How can one small binder cover a surface where greasy side chains sit beside charged ones? Burying nonpolar groups pays, but a charge taken out of water usually needs a partner. That is the problem posed by this largely helical site on cob(I)yrinic acid a,c-diamide adenosyltransferase from Actinomycetes. Every structure and every conclusion about binding here comes from computation rather than measurement.

Target: MTTGRRRRQPTDGIVMLFVGDGWGKSAASFGYAMRSAGRGWATLVVQFLKGEPWNAAEAASARRLGVEWAVFTPATSWGAAQPQALGAMAWERSRVAIESGEYGLVILDELTHAVHAGWVDEREVVETLERRAASTSVIVTGRTASGPLVSAADTVTRFSAEKHREKRGILQ

Starting nanobody: QVQLQESGGGLVQAGGSLRLSCAASGNKLSLIPLGWYRQAPGKEREFVAAISTRGITLYADSVKGRFTISRDNAKNTVYLQMNSLKPEDTAVYYCASENKEYWGQGTQVTVSS

In silico complex, binder last:
Amino acid sequence: MTTGRRRRQPTDGIVMLFVGDGWGKSAASFGYAMRSAGRGWATLVVQFLKGEPWNAAEAASARRLGVEWAVFTPATSWGAAQPQALGAMAWERSRVAIESGEYGLVILDELTHAVHAGWVDEREVVETLERRAASTSVIVTGRTASGPLVSAADTVTRFSAEKHREKRGILQ
Amino acid sequence: QVQLQESGGGLVQAGGSLRLSCAASGNKLSLIPLGWYRQAPGKEREFVAAISTRGITLYADSVKGRFTISRDNAKNTVYLQMNSLKPEDTAVYYCASENKEYWGQGTQVTVSS
Repeated sequence: MTTGRRRRQPTDGIVMLFVGDGWGKSAASFGYAMRSAGRGWATLVVQFLKGEPWNAAEAASARRLGVEWAVFTPATSWGAAQPQALGAMAWERSRVAIESGEYGLVILDELTHAVHAGWVDEREVVETLERRAASTSVIVTGRTASGPLVSAADTVTRFSAEKHREKRGILQ
Repeated sequence: QVQLQESGGGLVQAGGSLRLSCAASGNKLSLIPLGWYRQAPGKEREFVAAISTRGITLYADSVKGRFTISRDNAKNTVYLQMNSLKPEDTAVYYCASENKEYWGQGTQVTVSS
């Protein structure tokens, strides 16, 4: 590095939206996290989930790759805590990261579910994407997205179920 | 890397108060929510409270109304004010990051009846 910087300077960032009822959106997102980590970019995944079911295998791999993985889960021994507060904390973590310039890639896994549940204001999401640090790419995933969110994205990929069976093997 | 160090534990009478501190150091501290967990002897570690960098708070039902979490970003320190303490609050209290990747070494709180 000619300037003494540790991290490679990313190019202009992109906003990507993965939507649809088909499986694979989170796996595709993690593929980009792997690429981002391989480029030496700081990488954050924020999961908008109610529990910890997604953090076993992917979280272990994220740790090996140096990918930051943020999940706000209910307390394990006393049931669901406060899903709106958890959603708000996950969103604040996301917004600060997207605006900070500290990350080359921020992945917002299942964000559109949190919007649908009323935990996150979609107008605030769109505004944050408009204010994002220029070098930061963002991936948003979920089942559906509004017109404003689609318009804020540079790319939209729709995952459709052609044939789905019971989850087993690599799908578990 | 984030490093967390708790302080402020001790012995206190039931009904009393105690304030715990968690001093944080490392990179990206302004981006990371922090929280408190506790573990009583022979029991699993349980969530107590969490605070985001901008002050969104979350509490376990068992402590809501009695405990207050706060954060001083200038000092990189998170506090847990514990009021109306009960013997069942006796535990080692740990400061932790949002994803439980970083933990302090813990501070003992003992509430006598």

Residues are numbered sequentially along each chain, not by an antibody scheme. Each trial substitutes binder residues in the reference, the best design so far.

## Trial 1: I56T

In CDR2, I56 rests against the target's A88, M89 and E92. What does threonine do here?

Predicted binding is much weaker, so the starting design remains the reference. No reliable pose emerges. A hydroxyl probably suits the nonpolar surface of A88 and M89 poorly.

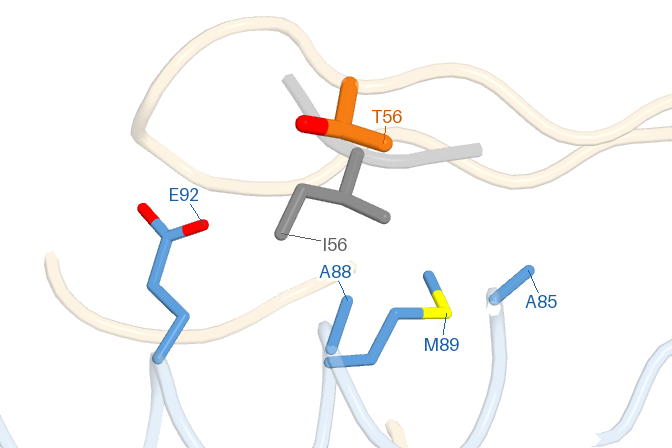
I56T beside A85, A88, M89 and E92, with the old side chain gray, the new one orange and target residues blue. These views use one predicted model apiece and draw its polar contacts as dashes; some don't hold up in repeat predictions, and the text doesn't count them.

## Trial 2: L29A+I32T

In CDR1, L29 has no lasting target contact and I32 only grazes R93. What follows when both shrink?

Computed binding goes up sharply, and this pair enters the reference. The pose shifts: A29 hydrogen-bonds through backbone to the target's R93 and lies against V96 and A97, while T32 meets V96. The binder's T53 gains a backbone hydrogen bond to E92, though K28 loses its salt bridge to E68 and L31 its bond to R93. Smaller side chains may let the loop settle against the helix, but neither substitution can take the credit alone.

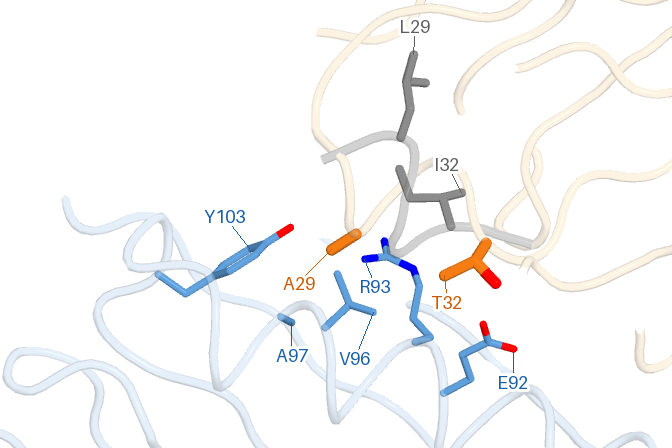
L29A+I32T near the target's E92, R93, V96, A97 and Y103, with the old binder overlaid on the new pose.

## Trial 3: A29L+I56L

A29 now touches the target's R93, V96 and A97, and I56 touches A85, A88 and M89. How does leucine fare at both positions?

The variant scores far below the reference and is dropped. It has no dependable pose. Leucine may crowd the helix at 29 or fit differently from isoleucine at 56, and this trial cannot tell which.

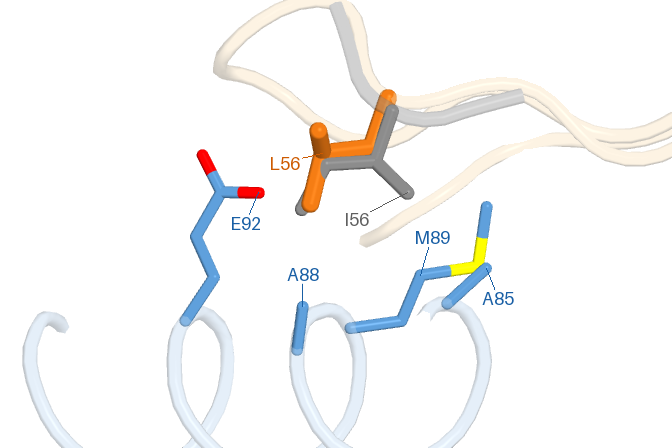
I56L beside the target's A85, A88, M89 and E92.

## Trial 4: P33V

P33, in CDR1, lies against the target's F72 and M89. What happens with valine?

The substitution is predicted to improve binding and is carried forward. V33 touches the same residues, so the contacts alone do not explain the gain. Valine may fill this nonpolar patch better, or free the backbone from proline's constraint.

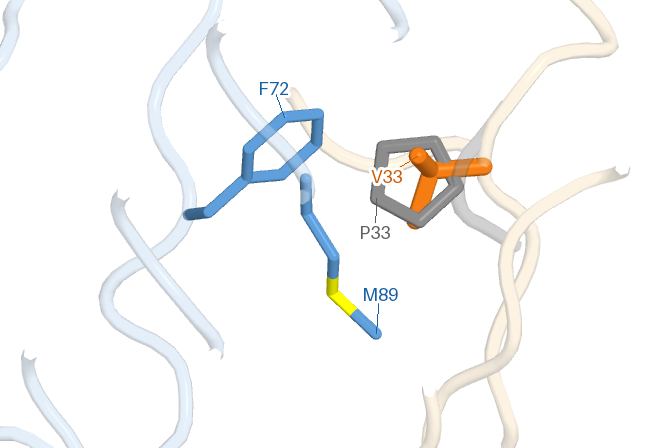
P33V beside the target's F72 and M89.

## Trial 5: N27R

N27, in CDR1, touches and hydrogen-bonds to the target's E102. What does a positive charge bring?

Predicted binding is about the same, and the reference keeps N27. R27 forms a salt bridge with the target's E68 and lies against E102 and Y103, but the hydrogen bond is gone. One polar interaction seems simply to replace another.

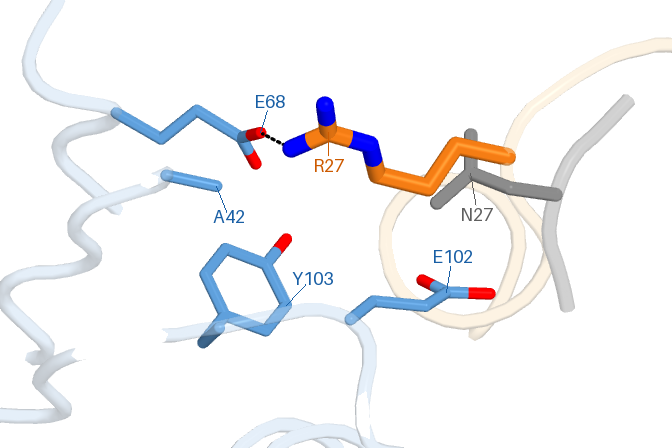
N27R among the target's A42, E68, E102 and Y103.

## Trial 6: S52K+T53W

S52 and T53, in CDR2, both hydrogen-bond to the target's E92. How do larger side chains fare?

The pair is far inferior by the score and is set aside. No trustworthy pose is found. Lysine could in principle pair with glutamate, but the added bulk of either substitution may disrupt the close hydrogen bonding.

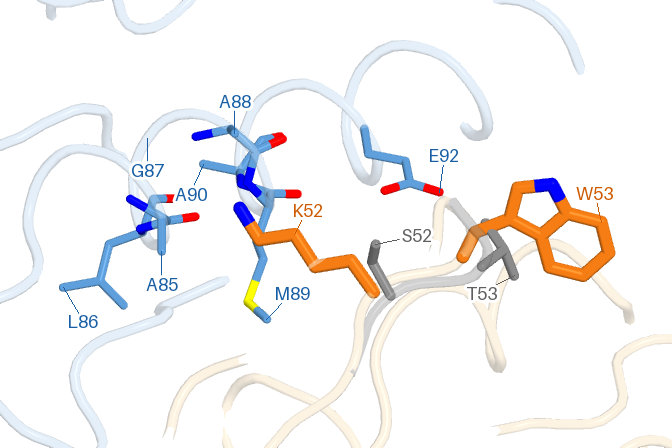
S52K+T53W overlaid on the earlier pose, beside the target's A85 to A90 and E92.

## Trial 7: T32K+E98V

In the current reference, T32 rests on the target's E92 and R93, while CDR3's E98 touches F72 and forms a salt bridge with R93. What comes of adding one charge and removing another?

Computed binding hardly moves, so the reference stands. The pose shifts, with K32 on V96 and V98 on R93. The binder's N27 leaves E102, A29 switches its backbone hydrogen bond from R93 to E102, and R54 gains a salt bridge with E92. Gains and losses appear to balance.

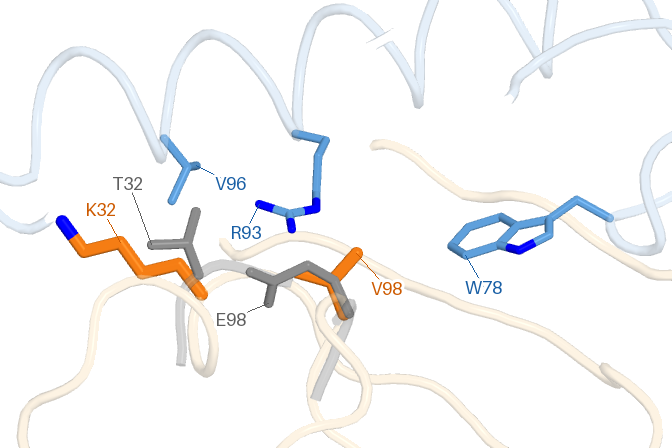
T32K+E98V near the target's W78, R93 and V96, with the old binder overlaid on the new pose.

## Trial 8: I56V

I56 covers the target's A85, A88 and M89. What does removing one carbon do?

The variant scores level with the reference and is not adopted. V56 keeps the same partners. Valine and threonine are similar in shape, which suggests that polarity caused the loss in trial 1, although that trial used an earlier reference.

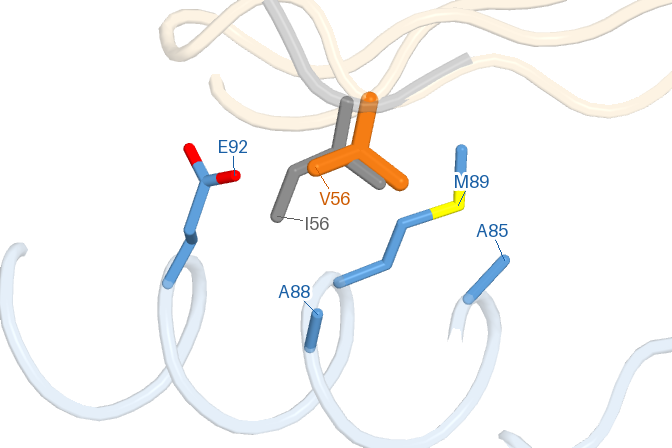
I56V beside the target's A85, A88, M89 and E92.

## Trial 9: R54H

R54, in CDR2, makes a backbone hydrogen bond to the target's E92 and a salt bridge with E124, while lying against the like-charged R95. How does histidine compare?

Predicted binding is weaker, so R54 stays. H54 hydrogen-bonds to E92 and R95, but the E124 salt bridge disappears, as does one hydrogen bond from the binder's T53 to E92. Arginine's reach and charge probably outweigh its repulsion from R95.

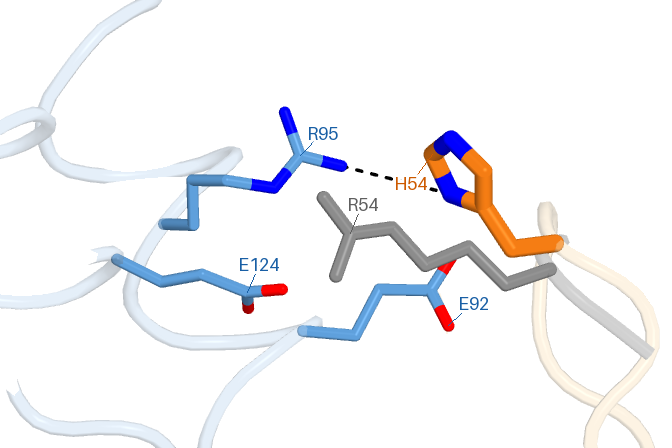
R54H among the target's E92, R95 and E124.

## Trial 10: I51P

I51, in CDR2, only brushes the target's M89. What effect does proline have?

It is predicted to impair binding severely and is discarded. The complex has no reliable pose. Proline lacks an amide hydrogen and restricts the backbone, so it may distort the strand leading into the E92-binding loop.

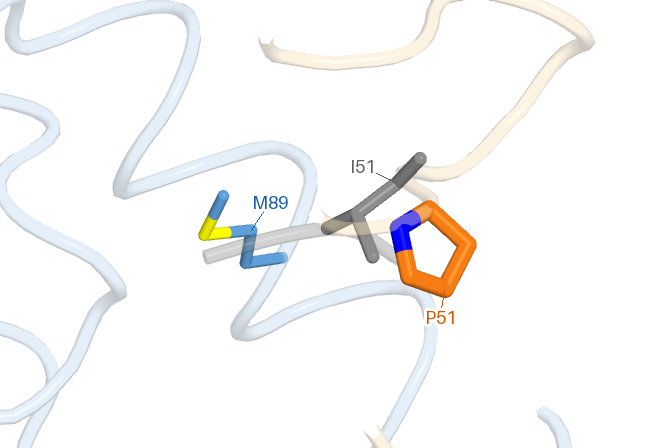
I51P beside the target's M89.

## Trial 11: V33K

V33 sits on the target's F72 and M89. How does a long, charged side chain fare here?

Computed binding goes down steeply, and V33 is retained. K33 keeps M89 but loses F72. Its charge is probably costly on this nonpolar patch, which also lies near the target's positive R93.

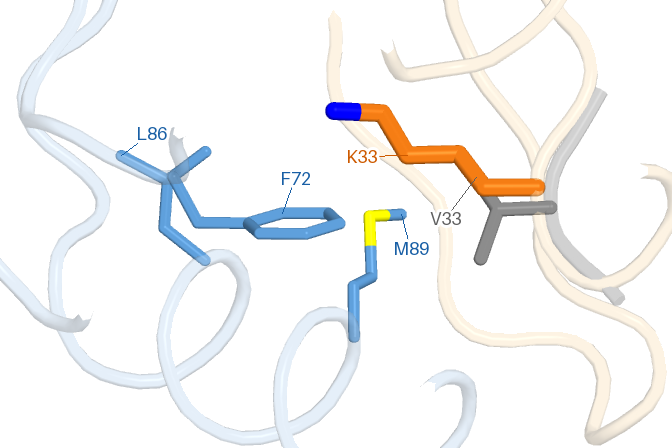
V33K among the target's F72, L86 and M89.

## Trial 12: N27S+S52N

N27 hydrogen-bonds to the target's E102, and S52 to E92. What happens when they trade side chains?

The variant scores well below the reference, which is unchanged. S27 scarcely reaches E102, and N52 lies on M89 without bonding to E92. The binder's R54 also loses its backbone bond to E92, and I56 leaves M89. Side-chain length seems to matter as well as polarity, though the blame cannot be divided.

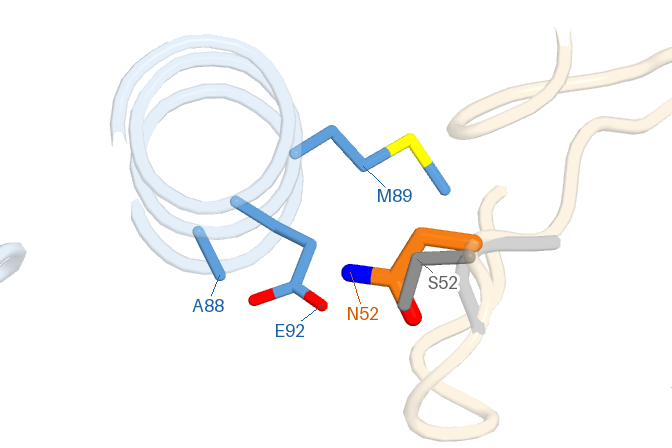
S52N beside the target's A88, M89 and E92.

## Trial 13: I51R+E98W

I51 makes only glancing contact with the target's M89, while E98 touches F72 and pairs with R93. What do arginine and tryptophan change?

Predicted binding is essentially unchanged, and neither is kept. R51 remains at the margin, and W98 lies against the target's F72 and L86. The binder's E101 takes over the salt bridge to R93, which, with the new packing, may offset the loss of E98.

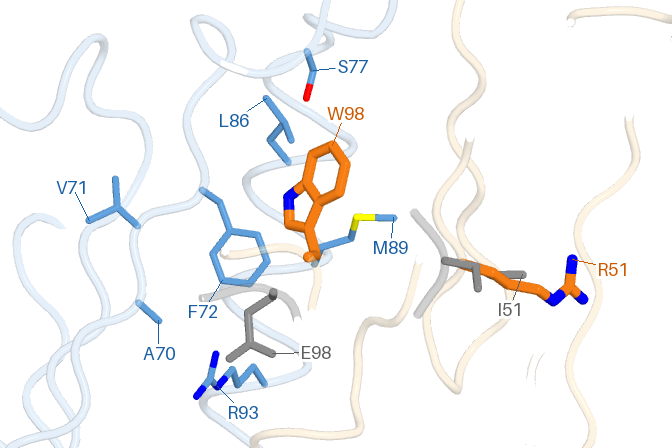
I51R+E98W near the target's A70, V71, F72, S77, L86, M89 and R93.

## Trial 14: T32K

T32 touches the target's E92 and R93. What does lysine do here when E98 is left in place?

This variant is much inferior by the score, so T32 stays. K32 touches only the like-charged R93. The binder's A29 loses its backbone bond to R93, and N27 leaves E102. Lysine probably unsettles CDR1 in this pose. Since trial 7 differs only by E98V, that substitution appears to compensate, perhaps by permitting the shifted pose.

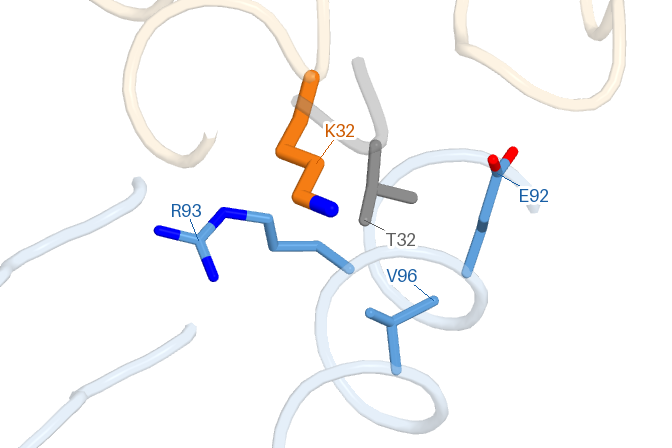
T32K among the target's E92, R93 and V96.

## Trial 15: V33I

V33 meets the target's F72 and M89. What difference does an extra carbon make?

Computed binding holds steady, and the reference keeps valine. I33 retains both partners and also reaches the target's W78. The patch seems to accept either branched nonpolar residue without rewarding the added contact.

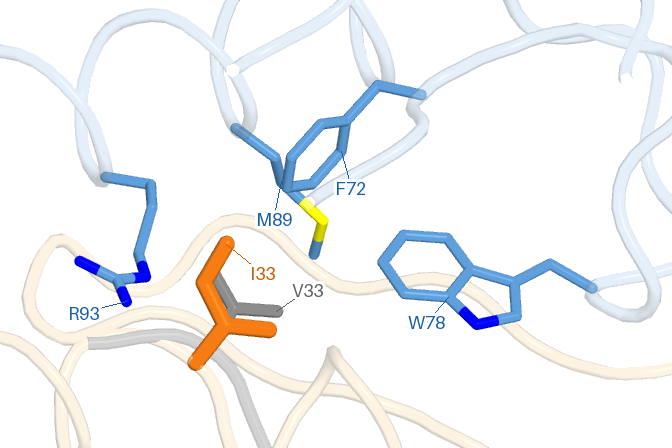
V33I among the target's F72, W78, M89 and R93.

## Trial 16: L58K+N99Y

L58, in CDR2, rests on the target's Q82 and L86, while N99, in CDR3, skims W69 and A70. How does this pair of substitutions fare?

Predicted binding is far weaker, and the pair is rejected. K58 trades its partners for W78, and Y99 lies against V71 and F72. Losing leucine's nonpolar contact is a plausible cause, but tyrosine's bulk could also contribute.

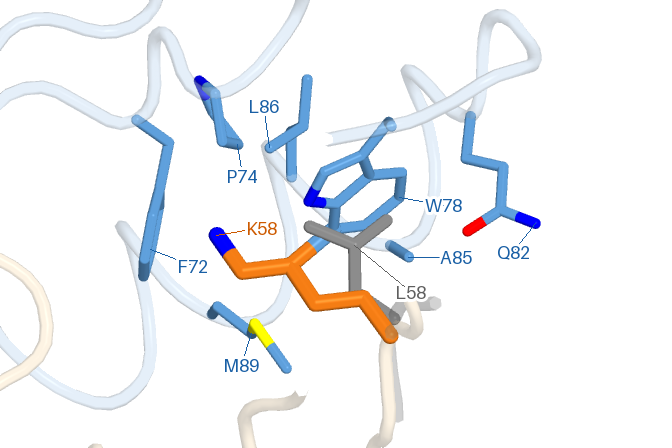
L58K near the target's F72, P74, W78, Q82, A85, L86 and M89.

## Trial 17: T32N

T32 lies against the target's E92 and R93. What happens with another neutral polar residue?

The variant scores far below the reference and is not kept. N32 touches R93 alone. The binder's N27 leaves E102, and T53 loses its backbone bond to E92. As lysine in trial 14 also loses contact with E92, threonine's compact shape may be what seats the loops in this pose.

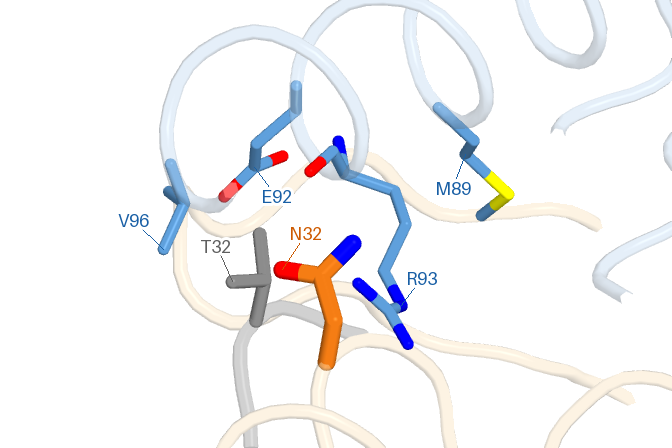
T32N among the target's M89, E92, R93 and V96.

## What this target wants

The best design is the one from trial 4. It carries L29A+I32T+P33V, and its predicted binding is much stronger than the starting design's, with a confidently modelled interface.

Final nanobody: QVQLQESGGGLVQAGGSLRLSCAASGNKASLTVLGWYRQAPGKEREFVAAISTRGITLYADSVKGRFTISRDNAKNTVYLQMNSLKPEDTAVYYCASENKEYWGQGTQVTVSS

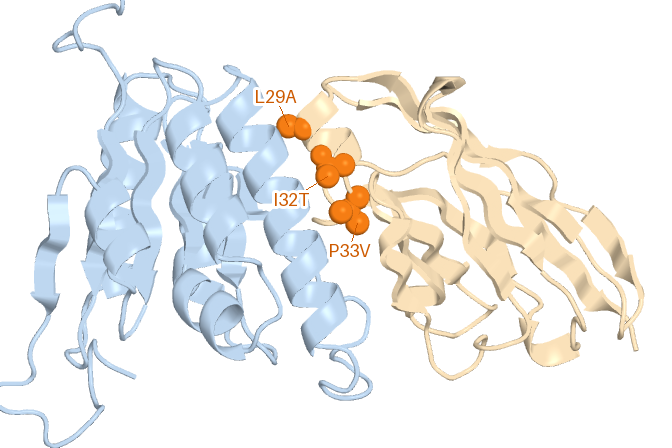
The final complex, with the target pale blue, the binder pale orange and side chains that differ from the start as orange spheres.

The predictions favor a compact CDR1, with alanine at 29 against the target's V96 and A97 and threonine at 32 against E92 and R93. They favor valine or isoleucine at binder positions 33 and 56, covering the nonpolar surface of F72, A85, A88 and M89. Leucine at 58 extends that cover to L86, though it is never tested alone.

The target's E92 is the polar centre, held in the model by the binder's S52, T53 and R54, with arginine also reaching E124. Binder positions 27 and 98 look more forgiving: arginine serves at 27, and valine or tryptophan at 98 is tolerated alongside a second substitution.

The predictions argue against lysine at 33, threonine at 56, proline at 51, histidine at 54, and lysine or asparagine alone at 32. Paired substitutions also caution against enlarging 52 and 53 or placing a charge at 58. Across this site, the predictions favor close fit and matched polarity over simply adding contacts.